# Designing a minibinder for a TetR family regulator

The target is a TetR family transcriptional regulatory protein from Actinomyces.

Target sequence: MPRVTQSYRDRQAARILAAAEICFARRGFDGASMDDIITETGMSSSTVYRYFPEGKRSLVRAVLSQTTDPVVEWIEELAGADELPTLEDAFAGAVERSWILKRGGSDEEDATAARPGKACRSGRSSGSQSSGCHLSQAGRIELMVSVWAELARQPDLREANAKRYARVRSEIVGLIRRWQNKGIIARRIDPDEAAAIVHNAAMGLVAERIVTGEFGRTDAVTTARAIARLLGA

Starting binder, 87 residues: NDDDDGNDDGLTSMEYLVKFYKFQGKILELIKDPDHDSDRAERLMRKQRKFMRKARKLGEIPMDKVDDDYDKTLELANKALIEKDRR

Folding the sequences together gives this model.
Amino acid sequence: MPRVTQSYRDRQAARILAAAEICFARRGFDGASMDDIITETGMSSSTVYRYFPEGKRSLVRAVLSQTTDPVVEWIEELAGADELPTLEDAFAGAVERSWILKRGGSDEEDATAARPGKACRSGRSSGSQSSGCHLSQAGRIELMVSVWAELARQPDLREANAKRYARVRSEIVGLIRRWQNKGIIARRIDPDEAAAIVHNAAMGLVAERIVTGEFGRTDAVTTARAIARLLGA
Amino acid sequence: NDDDDGNDDGLTSMEYLVKFYKFQGKILELIKDPDHDSDRAERLMRKQRKFMRKARKLGEIPMDKVDDDYDKTLELANKALIEKDRR
Repeated sequence: MPRVTQSYRDRQAARILAAAEICFARRGFDGASMDDIITETGMSSSTVYRYFPEGKRSLVRAVLSQTTDPVVEWIEELAGADELPTLEDAFAGAVERSWILKRGGSDEEDATAARPGKACRSGRSSGSQSSGCHLSQAGRIELMVSVWAELARQPDLREANAKRYARVRSEIVGLIRRWQNKGIIARRIDPDEAAAIVHNAAMGLVAERIVTGEFGRTDAVTTARAIARLLGA
Repeated sequence: NDDDDGNDDGLTSMEYLVKFYKFQGKILELIKDPDHDSDRAERLMRKQRKFMRKARKLGEIPMDKVDDDYDKTLELANKALIEKDRR
């Protein structure tokens, strides 16, 4: 059964990545060792290195990608769609998929992760880690701070992230042009500049969540509406 | 229709990449004309993006060069489309 083997490998990689995210959120990149991560997975060292042969470097890249990929995929999906969404819906969808800003099922997941539970807490060898172990919102904030610190320290990671950022910006340019053609956004506005404003506003919400705590999805919609008015024909 | 390459599903990553580069060529040729058909350009770009995403989802080959080529094409196409819109 060839497809069962590939599906099994995908699930194992996901388990290792989840364990790494927990370790990085708790200890930061420098403080988390591969031994800590291997222990968290419950797998052998050779198994973990088979999936992530560069060790922590491979895992950091995977964590960075996992935190940004859903938003990138959303924007690419919108860029490919025949039906043009409103700016408000496009922006809210991006926020909903933001690893830091999203809310989805989080009340139950946050409550589970916030409990002094034993399922994901200890590195006890007698208890196997389950795939249901999730970071709390506070844990996600701590991980994002760690990711930003690594971007500040690692030029190669910054360069890769900058390329992903530029791709998103360029896809937003396409959406801006479509909104201009529909008369929703004023044609006099430079679409590159409008895309930068929209993109940076979303990053501002992420930064605000990190430095001030709670900002809900309602603030994303309010921000999108304000942007739409400022850019409007 | 030359822009519709037929079978879009069930391909290997390499087959999707062949289609990706075919549409890249069509896009780059089309935008050389300052009076290009903007709707056609956008349809070709959507096709190119689709094939890139399908190839990436299968995970059978490295995507670094494809990503670089897509980014360059997207940048050039956006510039050409914006310049036509301004005229």

All structures here, and all verdicts on whether a mutation helps or harms binding, are computed rather than measured.

## Around the target's G80 and E171

Is binding preserved, improved or reduced after S13→A/R46→K in the binder?

Result: Predicted binding is greatly reduced, and the starting design remains the running best. S13, in helix 1, has no steady target contact, while R46, in helix 2, rests on the target's G80. The variant has no reliable pose, and the contacts do not explain why such mild mutations cost so much.

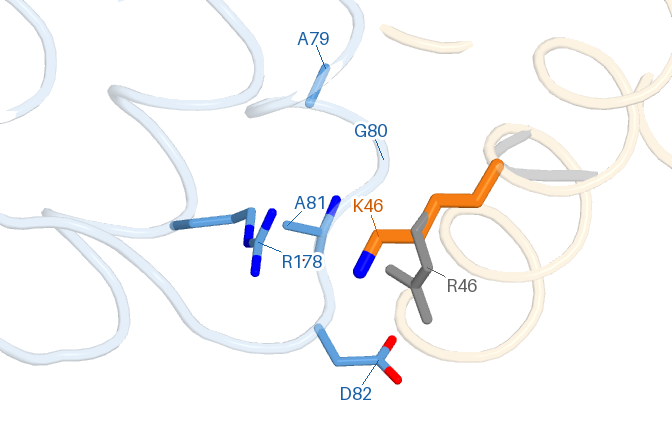
R46→K overlaid on the earlier pose near the target's G80 and D82, with the old side chain gray, the new one orange and target residues blue. Only one of the repeated predictions is pictured each time, with dashes for its possible hydrogen bonds; the text counts only contacts that most of the models share.

What does R49→H/Y70→S mean for binding?

Result: Much weaker predicted binding. R49 lies against the target's E76 and A79, hydrogen-bonds to the A79 backbone and forms a salt bridge with E171. Y70, in helix 3, packs on the target's R167 and hydrogen-bonds to E171. The variant cannot be placed confidently, perhaps because both shorter side chains fall short of E171.

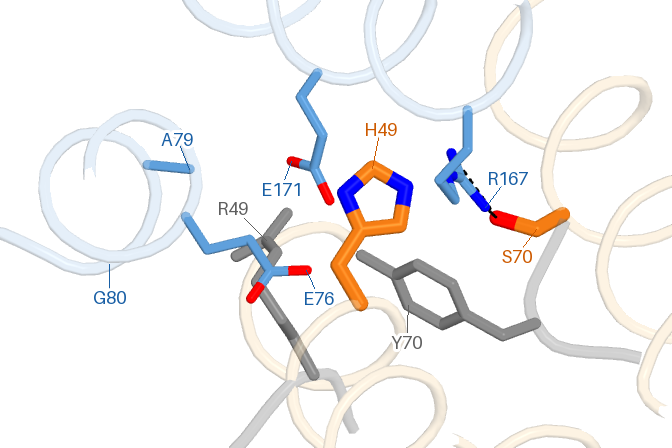
R49→H/Y70→S with the target's E76, A79, R167 and E171.

Could R49→V/R86→T weaken the interaction?

Result: Yes, it likely weakens it severely. These arginines form salt bridges with the target's E171 and D190, respectively. Short, neutral side chains can replace neither, which may be why no dependable complex emerges.

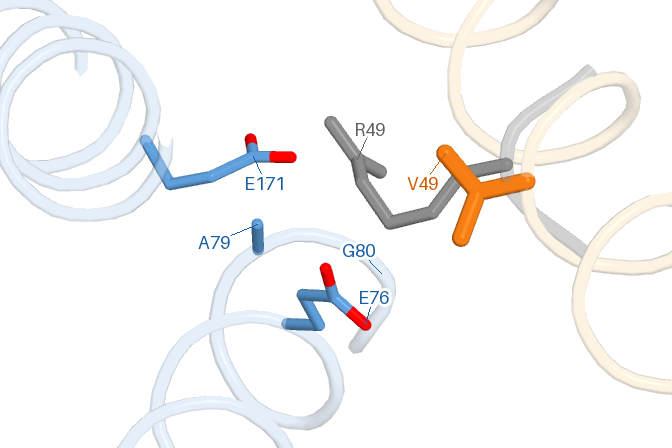
R49→V overlaid on the earlier pose near the target's E76, A79 and E171.

## Around the target's R167 and R177

Would E42→K/D71→K make the binder better?

Result: Probably not; it looks far worse, with no convincing pose. E42, in helix 2, pairs with the target's R177, and D71, in helix 3, with its R167. Lysines would plausibly turn attraction into repulsion at both sites.

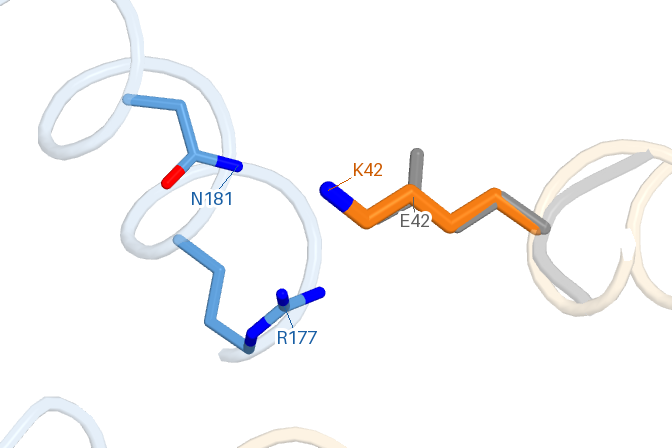
E42→K overlaid on the earlier pose near the target's R177 and N181.

Does E42→Q/Y70→Q preserve, improve or reduce binding?

Result: Predicted binding falls sharply, and the pose becomes uncertain. Glutamine can hydrogen-bond, but it lacks both the charge E42 offers the target's R177 and the flat ring Y70 lays on R167. Either loss could matter.

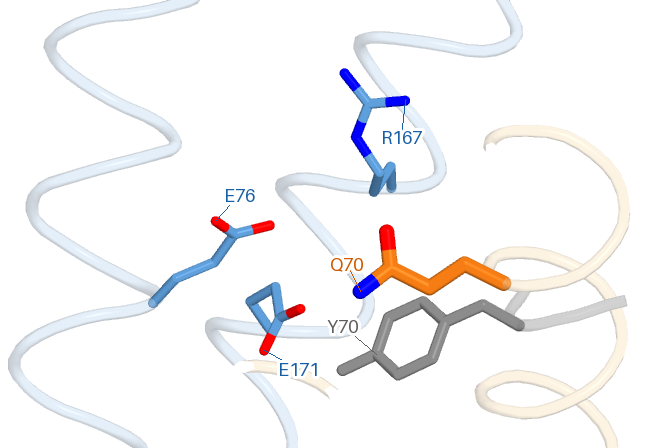
Y70→Q with the target's E76, R167 and E171.

What is the binding consequence of R46→T/L81→I?

Result: Weaker predicted binding, though the drop is smaller than in the earlier steps. R46 touches the target's G80, and L81 lies against R177. Threonine and isoleucine branch close to the backbone and suit helices less well, a possible reason the variant lacks a trustworthy pose.

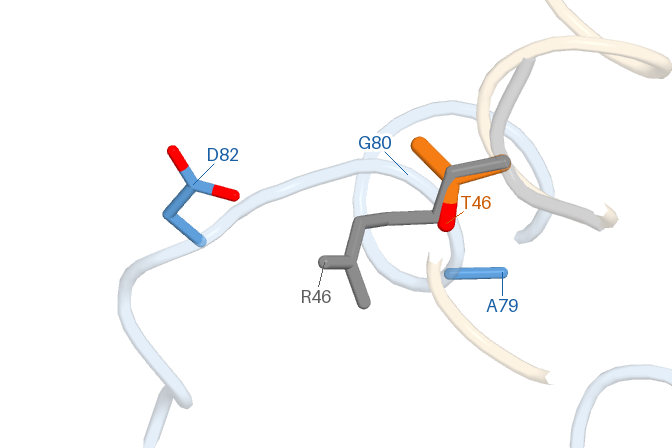
R46→T overlaid on the earlier pose near the target's A79, G80 and D82.

Could Y70→E/I82→E weaken the interaction?

Result: Yes, a large loss is predicted, with no settled pose. Glutamate at 70 would bring negative charge near the target's E171, tyrosine's hydrogen-bond partner. At 82 it would replace a nonpolar contact with the target's P191. Both look like poor chemical matches.

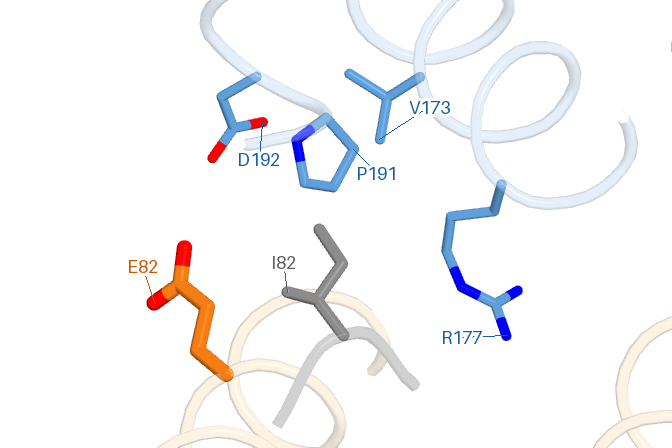
I82→E overlaid on the earlier pose near the target's V173, R177 and P191.

## Helix 2 and its partners on helix 3

Would R49→Q/R53→T improve the binder?

Result: Probably not; it looks much worse and cannot be docked with confidence. The salt bridges from R49 to the target's E171 and from R53 to E76 are no longer possible. Removing both charges may leave this acidic patch poorly matched.

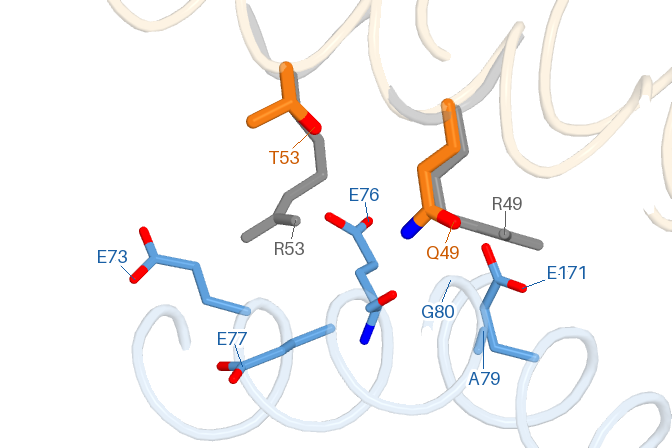
R49→Q/R53→T overlaid on the earlier pose near the target's E76, A79 and E171.

Is binding preserved, improved or reduced following E42→A/R86→W?

Result: Greatly reduced, by prediction. Alanine cannot pair with the target's R177 as E42 does, and bulky, neutral tryptophan cannot supply R86's salt bridge to D190. With no reliable pose, their shares of the loss are unknown.

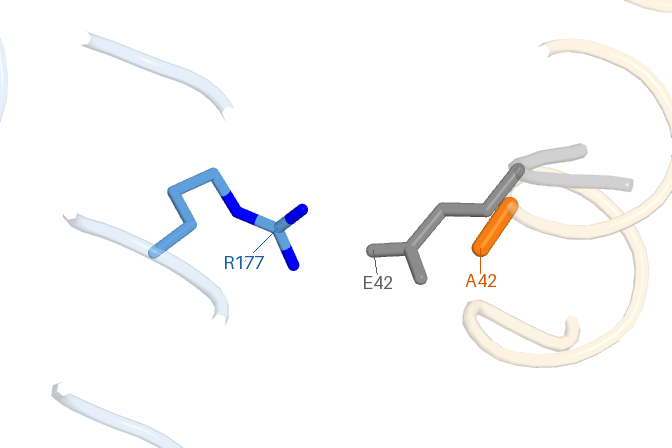
E42→A overlaid on the earlier pose near the target's R177.

How does R49→N/R86→P affect binding?

Result: Predicted binding is far weaker, and the binder's placement is unclear. Asparagine lacks the reach and charge that R49 brings to the target's E171. Proline gives up the salt bridge to the target's D190 and may disturb the end of helix 3.

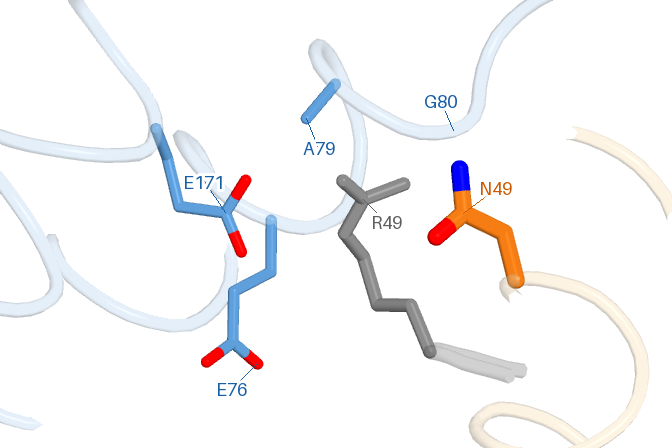
R49→N overlaid on the earlier pose near the target's E76, A79 and E171.

Could R46→K/R53→Y weaken the interaction?

Result: Unlikely; it should strengthen it, and this variant becomes the running best. K46 keeps the contact with the target's G80 and adds a salt bridge to D82, despite lying near the positive R178. Y53 only grazes the target's E76, giving up arginine's salt bridge. The D82 pairing may explain the gain, but R46→K also appears in the much weaker first variant, so its value seems to depend on context.

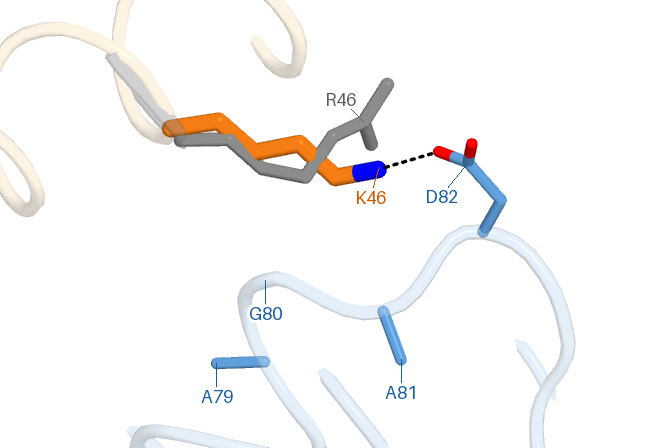
R46→K with the target's A79, G80, A81 and D82.

Would Y53→R/E75→K make the binder better?

Result: Probably, yes; both mutations join the running best. The restored R53 packs against the target's E76 and regains the salt bridge, a plausible source of the gain. In helix 3, E75 has no steady target contact and K75 only brushes S170, though the charge reversal could contribute.

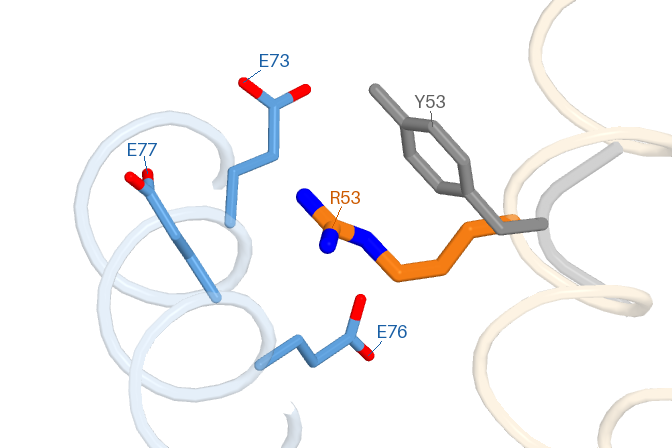
Y53→R with the target's E73, E76 and E77.

## The surface facing the target's R167

Does D67→Y/D71→G preserve, improve or reduce binding?

Result: Predicted binding improves, and this is the new running best. Both aspartates give up salt bridges to the target's R167, and a backbone hydrogen bond from 67 goes too. Y67 packs on that arginine instead, while G71 hardly reaches it. The binder's M52 loses contact with R167, and its R56 trades an unfavorable closeness to R167 for a salt bridge with the target's E76. Ring packing and this better charge arrangement may outweigh the losses.

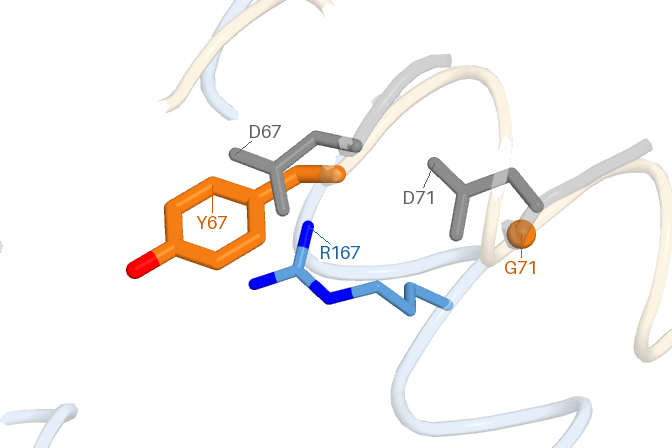
D67→Y/D71→G with the target's R167.

What does Y67→E/G71→L do to binding?

Result: Predicted binding is essentially unaltered, so the running best keeps Y67 and G71. E67 packs on the target's R167 and adds a salt bridge, L71 contacts A166 and R167, and K46 gains a hydrogen bond to the A81 backbone. However, R56 again lies near R167, Y70 stops packing on it, and I82 loses contact with the target's R177. The gains and losses appear to cancel.

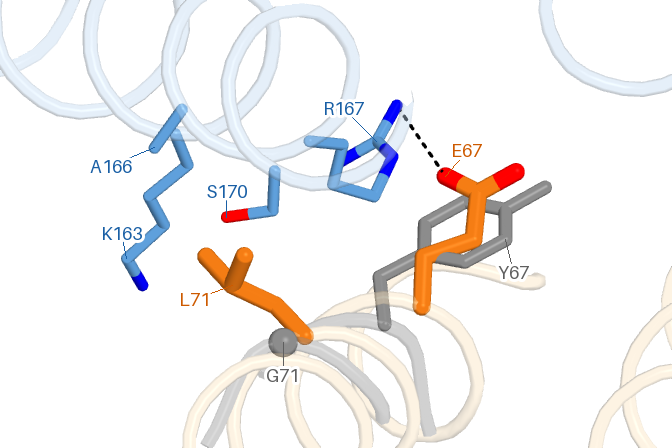
Y67→E/G71→L with the target's K163, A166, R167 and S170.

## Along the target's S170, E76 and R177

Could L74→Q/L81→V weaken the interaction?

Result: Yes, it likely weakens it greatly. L74 packs on the target's S170 and E171, whereas polar Q74 scarcely meets S170. The shorter V81 keeps little of leucine's contact with the target's R177. Even this polar surface seems to need nonpolar side chains that fit closely.

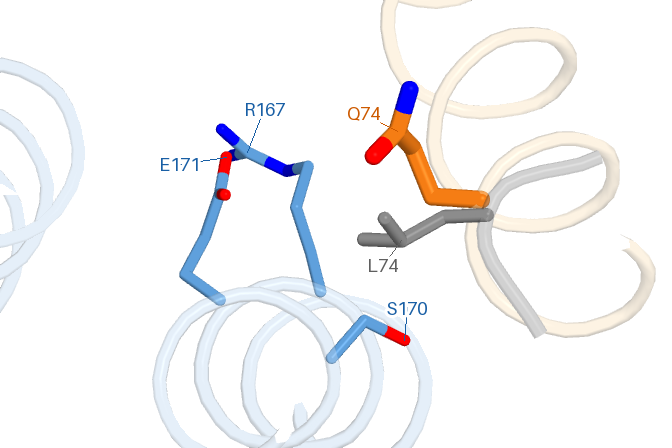
L74→Q with the target's R167, S170 and E171.

Would E42→T/R53→E give a better binder?

Result: Probably not; it looks far worse. T42 loses the salt bridge to the target's R177 and barely reaches it. R53 packs on the target's E76 and E77 and pairs with E76, whereas E53 sets like charge beside E76. The binder's R56 loses its bridge there too. Lost attraction and new repulsion probably combine.

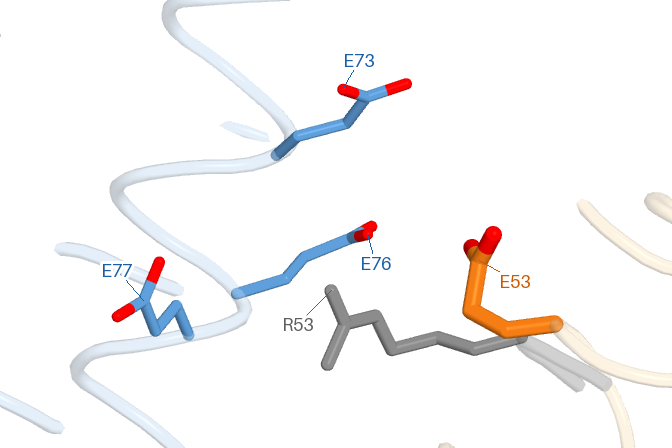
R53→E with the target's E73, E76 and E77.

Is binding preserved, improved or reduced after L81→E/D85→S?

Result: Predicted binding is reduced, and the running best stands. E81 still packs on the target's R177 but forms no salt bridge. S85 has only slight contact with R177, losing D85's salt bridge to it, the hydrogen bond to N181 and the backbone hydrogen bond to R187. The binder's E42 also loses its pairing with R177, so an acid at 81 does not seem to replace this network.

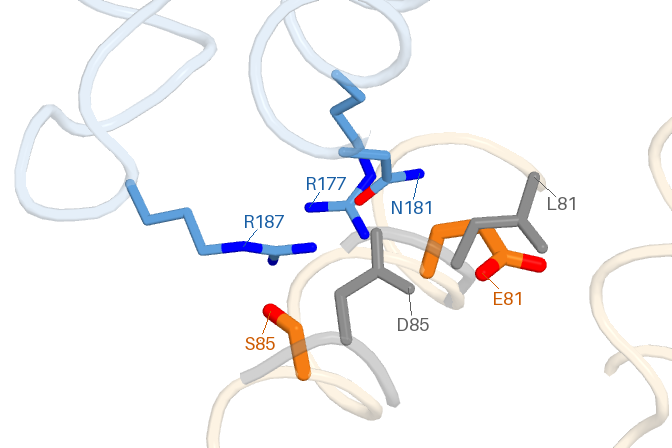
L81→E/D85→S with the target's R177, N181 and R187.

## What this target wants

The best design carries R46→K/D67→Y/D71→G/E75→K. It is predicted to bind far better than the start, with a confidently modelled interface.

Final sequence: NDDDDGNDDGLTSMEYLVKFYKFQGKILELIKDPDHDSDRAERLMKKQRKFMRKARKLGEIPMDKVYDDYGKTLKLANKALIEKDRR

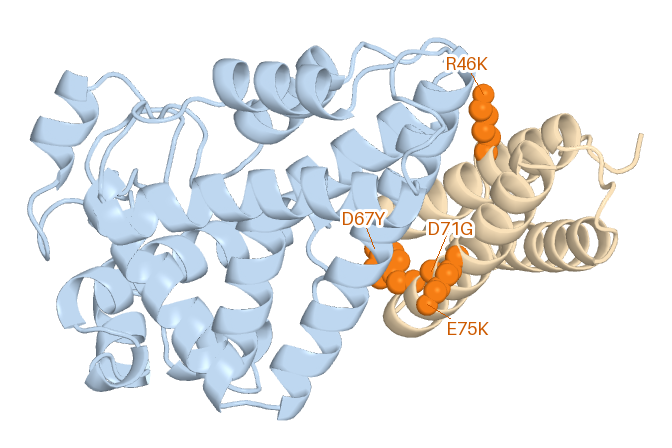
The final complex, with the target pale blue, the binder pale orange and side chains that differ from the start as orange spheres.

Because the mutations come in pairs, lessons about single positions are inferences. On the binder's helix 2, the predictions favor long, positive side chains: K46 for the target's D82, R49 for E171, and R53 and R56 for E76. Tyrosine is tolerated at 53. The target's R177 calls for acids at binder positions 42 and 85, with nonpolar L81 and I82 alongside.

Elsewhere on helix 3, the predictions favor Y70 against the target's R167 and E171, and L74 against S170 and E171. The modelled interface also uses the binder's D68, N78 and R86 to reach the target's K163, S170 backbone and I189 backbone, respectively. Positions 67 and 71 allow more choice, since tyrosine with glycine and glutamate with leucine fare about equally.

The predictions argue against shortening R49 or R86, removing the ring at 70, losing the acids at 42 or 85, or making the nonpolar contacts at 74, 81 and 82 smaller or more polar. They also disfavor like charges facing each other, such as glutamate at 53 beside the target's E76 or lysine at 42 beside its R177.